# Changing an antibody against ribosomal protein bS6

The target is the small ribosomal subunit protein bS6 from Gammaproteobacteria: MRHYEIVFLVHPDQSEQVPAMIERYRTAIESRDGTIHRLEDWGRRQLEYPINKVHKAHYVMMNIECDKEALEEITTAFRFNDAVIRNLVITRKAAITEASPLARPAKEERPAAPAPAPVADAPAAKETAATEG

The starting antibody Fv, numbered sequentially along each chain, is: VH: QVQLVQSGAEMKKPGASVKVSCKASGYTFKRSFMHWVRQAPGQGLEWMGWIFPKKGRTNYAQKFQDWVTMTRDTSINTAYMELRLRSDDTAVYYCARLYVSIFFQFLPDWGQGTLVTVSS VL: DIQMTQSPSFLSASVGDRVTITCRASQGINNDLAWYQQKPGKAPKLLIYAASSLYRGVPSRFGGSGSGTEFTLTISSLQPEDFATYYCQQDFSTPWTFGPGTKVEIK

Predicted starting complex, target first:
Amino acid sequence: MRHYEIVFLVHPDQSEQVPAMIERYRTAIESRDGTIHRLEDWGRRQLEYPINKVHKAHYVMMNIECDKEALEEITTAFRFNDAVIRNLVITRKAAITEASPLARPAKEERPAAPAPAPVADAPAAKETAATEG
Amino acid sequence: QVQLVQSGAEMKKPGASVKVSCKASGYTFKRSFMHWVRQAPGQGLEWMGWIFPKKGRTNYAQKFQDWVTMTRDTSINTAYMELRLRSDDTAVYYCARLYVSIFFQFLPDWGQGTLVTVSS
Amino acid sequence: DIQMTQSPSFLSASVGDRVTITCRASQGINNDLAWYQQKPGKAPKLLIYAASSLYRGVPSRFGGSGSGTEFTLTISSLQPEDFATYYCQQDFSTPWTFGPGTKVEIK
């Protein structure tokens, strides 16, 4: 079991799918003895730069503890889900449970800056970018 | 092999409560979501909700939110569905085990069903 | 809530016939659809998950197709044990919902 921080961006036209996606991910992670230590739905936010002509995205952030198999399933799902336009996975040393500054309802802001692409202790986590499907 | 064995049939009056049990074997009970689905005589299937036994977390269909309580006892691998009964709650009540991955989910294992008859 | 419909509600068929049952969702549900078979007095039995994936132990004469809002269950050569009621079910979002069922009877 390792700790990961995951941010994924959903196409704004597909925001209605976000609750279902979150429920599926939570259910699958917990069924593998994983834990979701923090999950924040940041809603639609302006992108600093467009992604495939899209200027806003629905941001979701989660801090999870899971095995390598569960992480691989999650990153594969991002790659094959056309609604996910970007994702970032960062290996963390410990659980993060405290609410982020972006949990508050707020004016539009840039996404939380991800940590640099880390070399995980073992197994390695990867940064991935979901593009149009 | 997975088995879900439910408690026996019950006859109740409107306003009473019924507590149906579902005893599980053949898998890790606490790590699998348990769903409850009912079927009125001659009718289709109606999803009621689920419980996650490890945490006791539940999700109820809105129709049942004020009427149903789902619980479990992980020491005996048993899930429970308690319903405050109305006259139209006559049905067979099923428990069903969830299989889930990121990509797909389904209910491969079902209990035999428990008939609850509500008569005034 | 996502409403599921099925067509037809009822059909009569002979052993050996090809049977097609249609299921429609009130909104897009990707491939998050399962098919169940139910015989009188018995619990539902899973046939198909993820719209088209055959559950283990289910005969290959059963097949599923579709995505989005429209889905089909096909039985390529109906057998005596296939006379039952068939339900589609979406697992895209809670509350999970079932179609009203299609009863398949002997002609």
């Amino acid at each position: 079991m390792r700790h990961y921080e995951i941010v994924f961006l959903v196409h704004p036209d597909q925001s209605e799918q976000v609750p279902a996606m979150i429920e599926r991910y939570r259910t699958a992670i917990e069924s593998r003895d994983g834990t979701i230590h923090r999950l924040e739905d940041w809603g639609r936010r302006q992108l600093e730069y467009p992604i495939n002509k899209v200027h806003k995205a629905h941001y979701v952030m989660m801090n999870i503890e899971c095995d390598k198999e569960a992480l691989e399933e999650i990153t594969t799902a991002f790659r094959f889900n056309d609604a996910v336009i970007r994702n970032l996975v960062i290996t963390r040393k410990a659980a993060i449970t405290e609410a982020s500054p972006l949990a508050r309802p707020a004016k539009e802001e840039r996404p939380a800056a991800p940590a640099p692409a880390p070399v995980a202790d073992a197994p390695a986590a990867k940064e991935t970018a979901a593009t149009e499907g | 092999q997975v088995q879900l064995v439910q408690s026996g049939a019950e006859m109740k009056k409107p306003g009473a409560s019924v507590k149906v049990s579902c005893k599980a074997s053949g898998y890790t009970f606490k790590r699998s979501f348990m769903h409850w689905v009912r079927q009125a005589p001659g009718q289709g299937l109606e999803w009621m909700g689920w419980i996650f036994p490890k945490k006791g977390r539940t999700n109820y269909a809105q129709k049942f939110q004020d009427w149903v309580t789902m619980t479990r006892d992980t020491s005996i691998n048993t899930a429970y569905m308690e319903l405050r009964l109305r006259s139209d709650d006559t049905a067979v009540y099923y428990c069903a085990r969830l299989y889930v991955s990121i990509f797909f989910q389904f209910l491969p294992d079902w209990g035999q069903g428990t008939l609850v008859t509500v008569s005034s | 809530d996502i409403q599921m419909t099925q067509s037809p509600s009822f059909l009569s068929a002979s052993v050996g016939d090809r049977v097609t049952i249609t299921c429609r969702a009130s909104q897009g549900i990707n491939n998050d659809l399962a098919w169940y078979q139910q015989k009188p007095g018995k619990a539902p039995k899973l046939l198909i998950y993820a719209a088209s994936s055959l559950y283990r132990g289910v005969p290959s004469r059963f097949g599923g197709s579709g995505s989005g809002t429209e889905f089909t269950l096909t039985i390529s050569s109906l057998q005596p044990e296939d006379f039952a009621t068939y339900y589609c079910q979406q697992d895209f979002s809670t509350p999970w919902t079932f179609g009203p069922g299609t009863k398949v009877e002997i002609k």

All structures here are predicted, and the binding outcomes are computed from them, not measured.

## 1. Heavy-chain Phe52Tyr/light-chain Asp32Asn

Heavy-chain Phe52, in CDR-H2, rests against target Glu30, while light-chain Asp32, in CDR-L1, forms a salt bridge with target Arg24. The mutant is predicted to bind far more loosely than the starting design, which stays.

No reliable complex emerges. Neutral asparagine cannot keep the salt bridge, but the tyrosine's added hydroxyl could also be responsible.

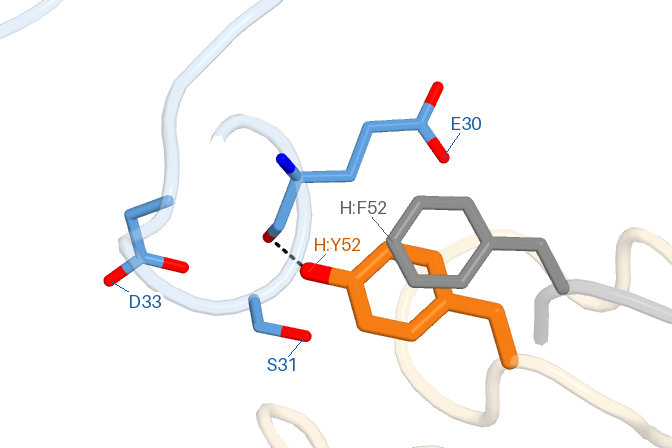
Heavy-chain Phe52Tyr near target Glu30, Ser31 and Asp33, with the old side chain gray, the new one orange and target residues blue. Here and below, any dashes link polar atoms that lie close in one sampled model; only those that persist from model to model count as bonds in the text.

## 2. Heavy-chain Phe52Gln/light-chain Asp91Tyr

This pair replaces the ring against target Glu30 and the CDR-L3 aspartate that holds target Arg24 by a salt bridge and a backbone hydrogen bond. Together, the changes are a large predicted setback and are dropped.

The model cannot place the antibody confidently. Like mutant 1, this one alters Phe52 and removes an acid from Arg24, so their effects remain entangled.

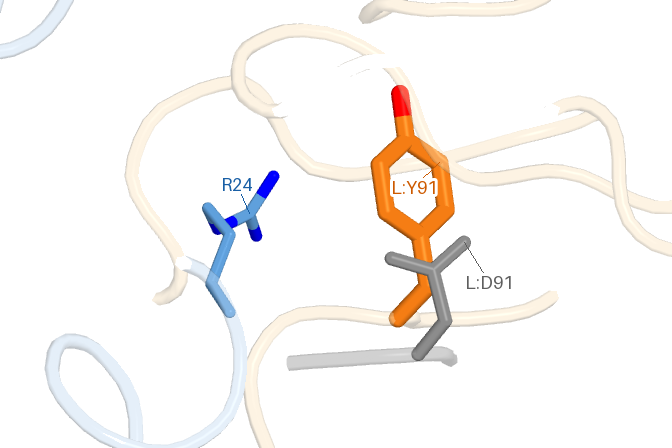
Light-chain Asp91Tyr beside target Arg24.

## 3. Light-chain Phe92Tyr

Phe92, in CDR-L3, lies against target Gln17 and Ala20. The computed verdict is a roughly equivalent binder, so the starting design stays.

The pose shifts, Tyr92 packs only against Ala20, and light-chain Asp91 loses its backbone hydrogen bond to target Arg24. Either aromatic ring seems acceptable here.

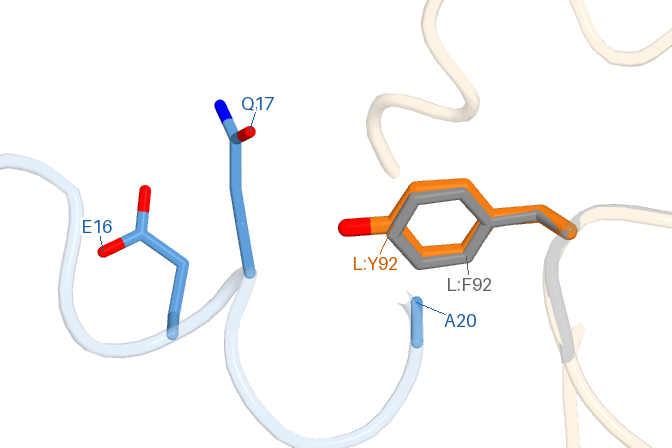
Light-chain Phe92Tyr near target Glu16, Gln17 and Ala20, with the old binder overlaid on the new pose.

## 4. Light-chain Asn30Ile

Asn30, in CDR-L1, just grazes target Gln17. Binding is predicted to be far looser, and the change is discarded.

No dependable pose is found. A branched hydrocarbon may suit this polar neighbor poorly, though so faint a contact hardly explains the size of the loss.

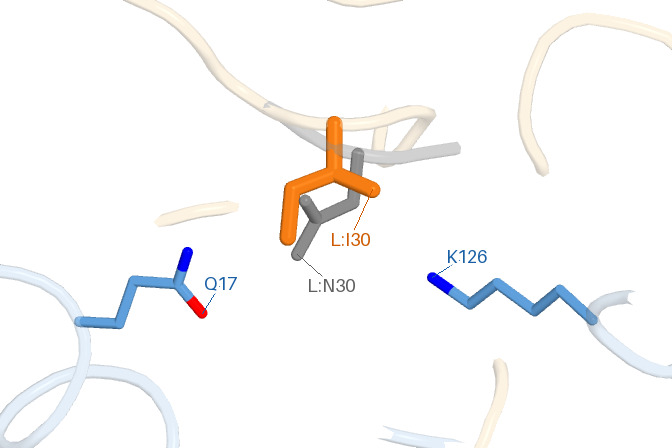
Light-chain Asn30Ile with target Gln17 and Lys126.

## 5. Heavy-chain Phe104Tyr

Phe104, in CDR-H3, makes only glancing contact with target Arg24. The change is about neutral for predicted binding and is not adopted.

Tyr104 brushes Arg24 just as lightly, and light-chain Asp91 loses its backbone hydrogen bond to that arginine. The hydroxyl apparently finds nothing useful on the target.

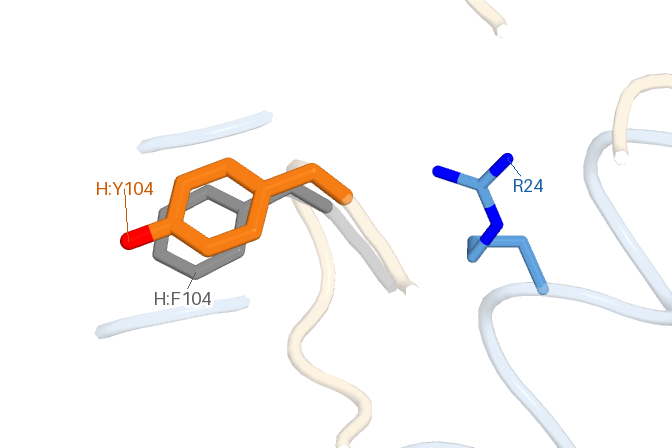
Heavy-chain Phe104Tyr beside target Arg24.

## 6. Heavy-chain Gln105Glu/light-chain Ser93Asp

Heavy-chain Gln105, in CDR-H3, packs against target Arg24, and light-chain Ser93, in CDR-L3, skims target Ala20. The prediction is a severely impaired binder, which is set aside.

The complex has no confident arrangement. Arg24 already pairs with light-chain Asp32 and Asp91, so more acids nearby may repel those partners, although neither change is tested alone.

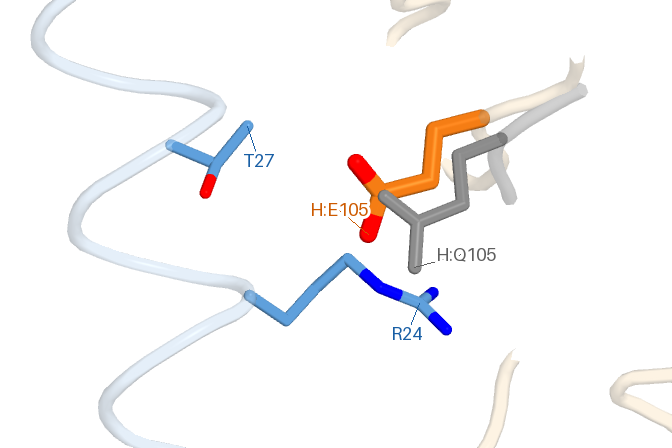
Heavy-chain Gln105Glu near target Arg24 and Thr27, with the mutant overlaid on the earlier design's pose.

## 7. Heavy-chain Phe104Pro

The ring that grazes target Arg24 now becomes proline. This mutant is expected to bind far more loosely, so Phe104 stays.

No convincing pose results. Since tyrosine is tolerated, proline probably distorts the CDR-H3 backbone or removes a ring that supports the loop.

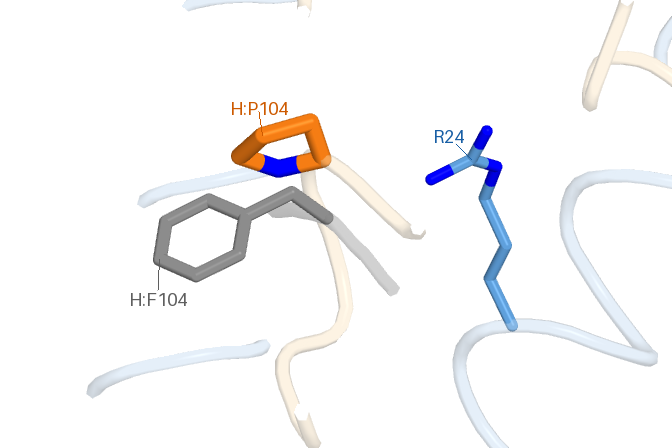
Heavy-chain Phe104Pro beside target Arg24.

## 8. Heavy-chain Lys55Asn/Arg57Ser

Both CDR-H2 residues form salt bridges with target Glu30, and Arg57 also sits near the like charge of target Arg26. Replacing them is a major setback for modelled binding, and both are retained.

The antibody finds no well-defined position. Glu30 plausibly needs a positive partner, and this mutant removes both.

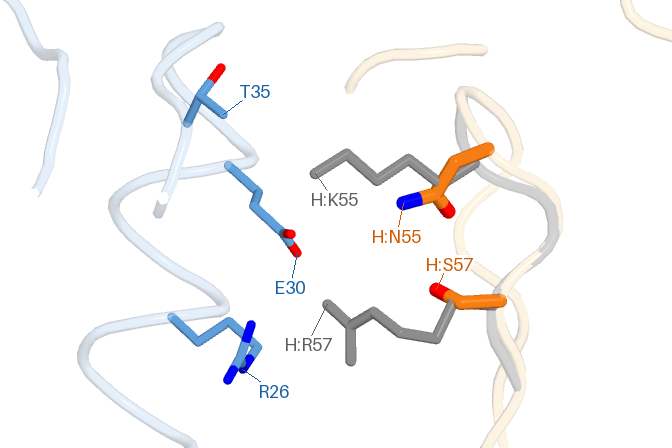
Heavy-chain Lys55Asn/Arg57Ser near target Arg26, Glu30 and Thr35, with the mutant overlaid on the earlier design's pose.

## 9. Heavy-chain Arg31Thr

Arg31, in CDR-H1, packs against Asp33 in a target loop and forms a salt bridge with it. The predicted result is an improved binder, which becomes the best design so far.

Thr31 keeps the packing without the charge. Heavy-chain Lys55 loses its bridge to target Glu30, and light-chain Asp91 its backbone hydrogen bond to target Arg24. Heavy-chain Arg57 no longer crowds target Arg26, which may ease repulsion, but the contacts do not clearly explain the gain.

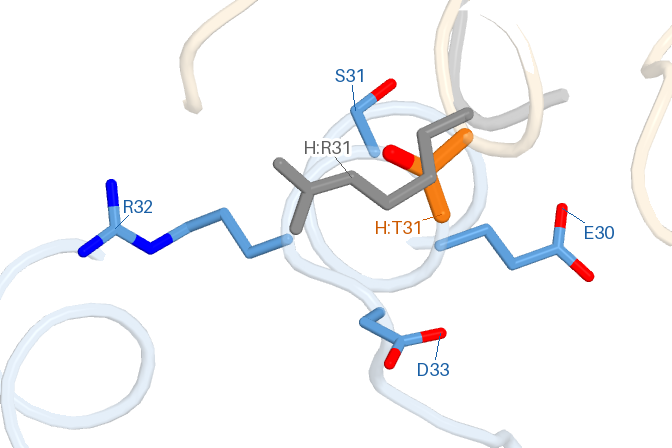
Heavy-chain Arg31Thr near target Glu30, Ser31, Arg32 and Asp33.

## 10. Heavy-chain Thr31Asn/Tyr99Ser

Thr31 rests on target Asp33, while Tyr99, in CDR-H3, has no lasting target contact. Predicted binding is far looser than for the best design so far, so the pair is dropped.

No trustworthy pose remains. Tyr99 may brace its loop from within, or asparagine may fit poorly against Asp33.

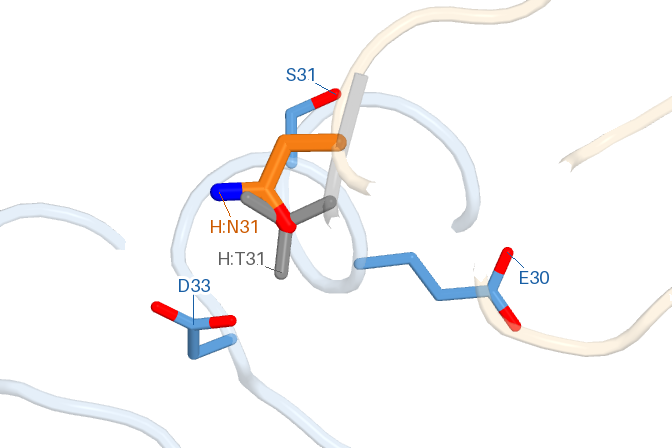
Heavy-chain Thr31Asn near target Glu30, Ser31 and Asp33.

## 11. Heavy-chain Ser101Asp

Ser101, in CDR-H3, lightly touches target Arg24, Ala28 and Glu73. Aspartate here is a setback for predicted binding and is not kept.

Asp101 makes no consistent target contact. Heavy-chain Phe103 gains packing against target Phe80, but heavy-chain Arg57 again approaches target Arg26, and light-chain Asn30 loses a hydrogen bond to target Gln17. A negative charge near Glu73 may unsettle the fit.

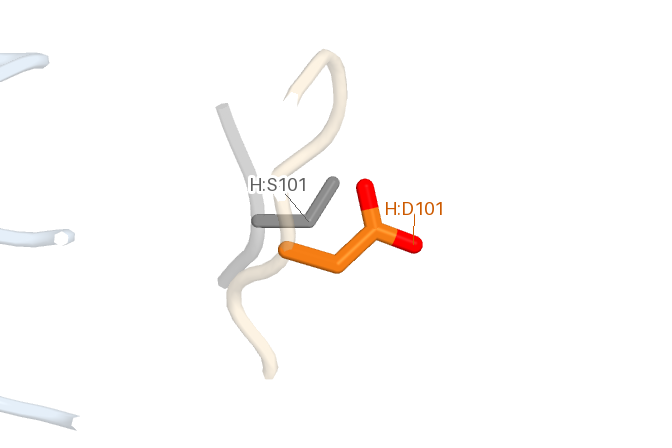
Heavy-chain Ser101Asp, with the old binder overlaid on the new pose and no target residue close enough to draw.

## 12. Heavy-chain Ile102Phe/Phe104Tyr

Ile102, in CDR-H3, nestles between target helices against Tyr25, Ala28, Glu73, Ile74 and Ala77, while Phe104 skims target Arg24. The computed verdict is a greatly improved binder, and both changes join Thr31 in the best design so far.

Phe102 keeps those contacts and also reaches target Ile29 and Arg32. Tyr104 still only brushes Arg24, and light-chain Asp91 regains its backbone hydrogen bond there. Because Phe104Tyr alone is neutral in the starting design, the gain probably comes from Phe102 filling this largely hydrophobic pocket more completely.

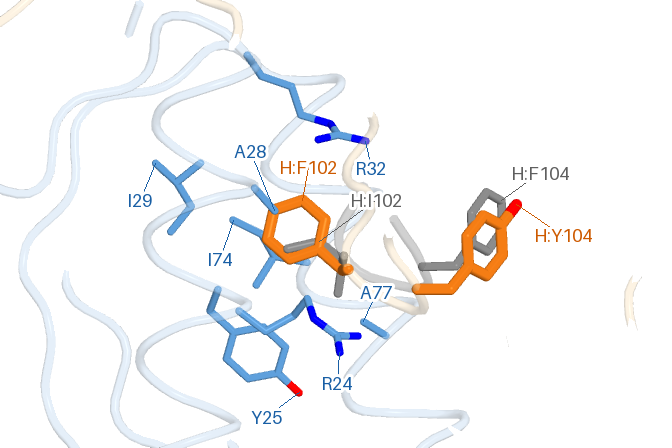
Heavy-chain Ile102Phe/Phe104Tyr among target Arg24, Tyr25, Ala28, Ile29, Arg32, Ile74 and Ala77.

## 13. Heavy-chain Lys30Arg

Lys30, in CDR-H1, has no persistent contact with the target. Predicted binding is about the same as for the best design so far, so lysine stays.

In a shifted pose, Arg30 forms a salt bridge with target Asp33, and heavy-chain Phe103 meets target Phe80. Heavy-chain Lys54 already pairs with Asp33, so another positive partner may add little.

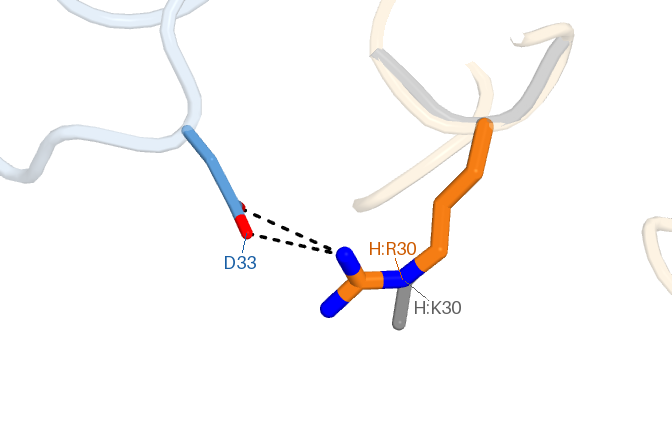
Heavy-chain Lys30Arg beside target Asp33, with the old binder overlaid on the new pose.

## 14. Heavy-chain Asn59Asp/Phe102Arg

Asn59, in CDR-H2, now only grazes target Glu23, while Phe102 fills the pocket between the target helices. The changes are a large setback for modelled binding and are discarded.

The model settles on no clear pose. Burying arginine among hydrophobic side chains is probably costly, and Asp59 may also repel Glu23.

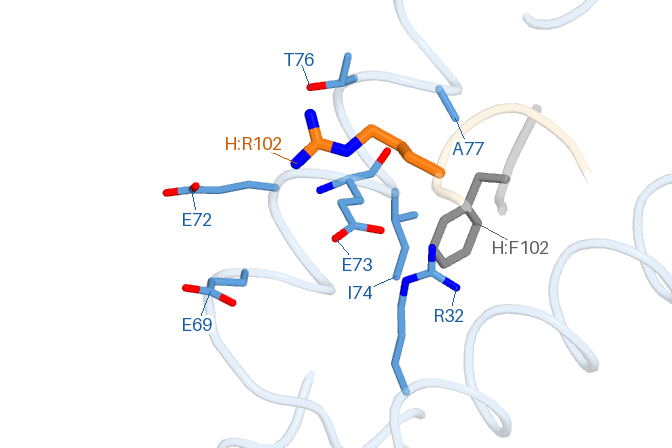
Heavy-chain Phe102Arg near target Arg32, Glu73, Ile74 and Ala77, with the mutant overlaid on the earlier design's pose.

## 15. Light-chain Phe92Tyr/Ser93Leu

Phe92 lies against target Gln17 and Ala20, while Ser93 now has no regular target contact. The prediction is an improved binder, and the pair is carried into the best design so far.

The pose shifts, leaving Tyr92 on Ala20 and setting Leu93 against target Pro19, Ala20 and Glu23. Light-chain Thr94 gains packing and a backbone hydrogen bond with Glu23, and heavy-chain Phe103 reaches target Phe80. Phe92Tyr alone is neutral in the starting design, so leucine covering this helix surface is the likelier cause.

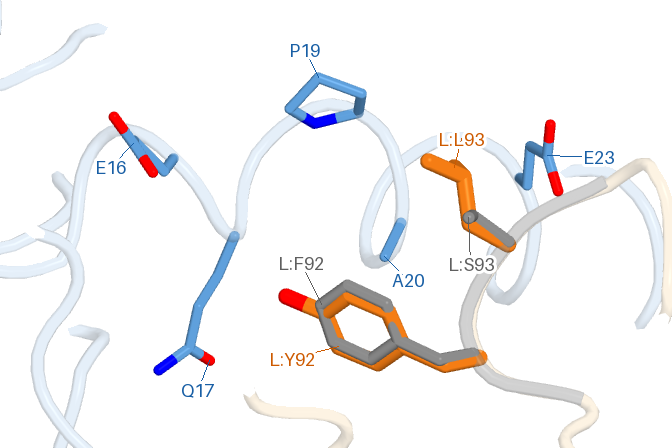
Light-chain Phe92Tyr/Ser93Leu near target Glu16, Gln17, Pro19, Ala20 and Glu23, with the old binder overlaid on the new pose.

## 16. Heavy-chain Ser101Thr

Ser101 now brushes target Arg24, Ala28 and Arg32. The mutant is predicted to be about indistinguishable from the best design so far, so serine stays.

The pose shifts, but Thr101 keeps the same faint contacts. Unlike aspartate's charge, an extra methyl group seems easily accommodated.

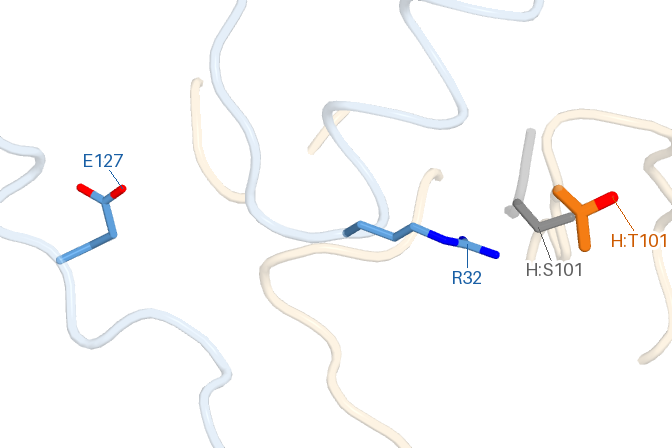
Heavy-chain Ser101Thr with target Arg32 and Glu127.

## What this target wants from a binder

The overall best is mutant 15, carrying heavy-chain Arg31Thr/Ile102Phe/Phe104Tyr and light-chain Phe92Tyr/Ser93Leu. Its interface is confidently modelled, and it is predicted to bind far better than the starting design.

Its sequence is: VH: QVQLVQSGAEMKKPGASVKVSCKASGYTFKTSFMHWVRQAPGQGLEWMGWIFPKKGRTNYAQKFQDWVTMTRDTSINTAYMELRLRSDDTAVYYCARLYVSFFYQFLPDWGQGTLVTVSS VL: DIQMTQSPSFLSASVGDRVTITCRASQGINNDLAWYQQKPGKAPKLLIYAASSLYRGVPSRFGGSGSGTEFTLTISSLQPEDFATYYCQQDYLTPWTFGPGTKVEIK

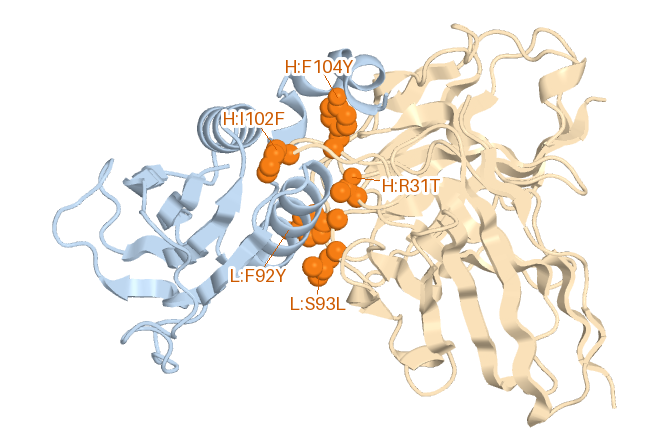
The final complex, with the target pale blue, the antibody pale orange and side chains that differ from the start as orange spheres.

The predictions favor hydrophobic packing on the target's helices: a large aromatic residue at heavy-chain 102, flanked by Val100 and Phe103, and leucine at light-chain 93 against target Pro19, Ala20 and Glu23.

Around this core, they favor keeping light-chain Asp32 and Asp91 on target Arg24, light-chain Asn30 at target Gln17, heavy-chain Phe52 and Arg57 at target Glu30, and heavy-chain Lys54 at target Asp33. Heavy-chain 31 does better with threonine than arginine, and 101 suits a small neutral side chain. Heavy-chain 104 and light-chain 92 accept phenylalanine or tyrosine.

The predictions disfavor proline at heavy-chain 104, aspartate at heavy-chain 101, isoleucine at light-chain 30 and removing both basic residues near target Glu30. Paired changes also caution against a charge at heavy-chain 102 and against removing or adding acids around target Arg24.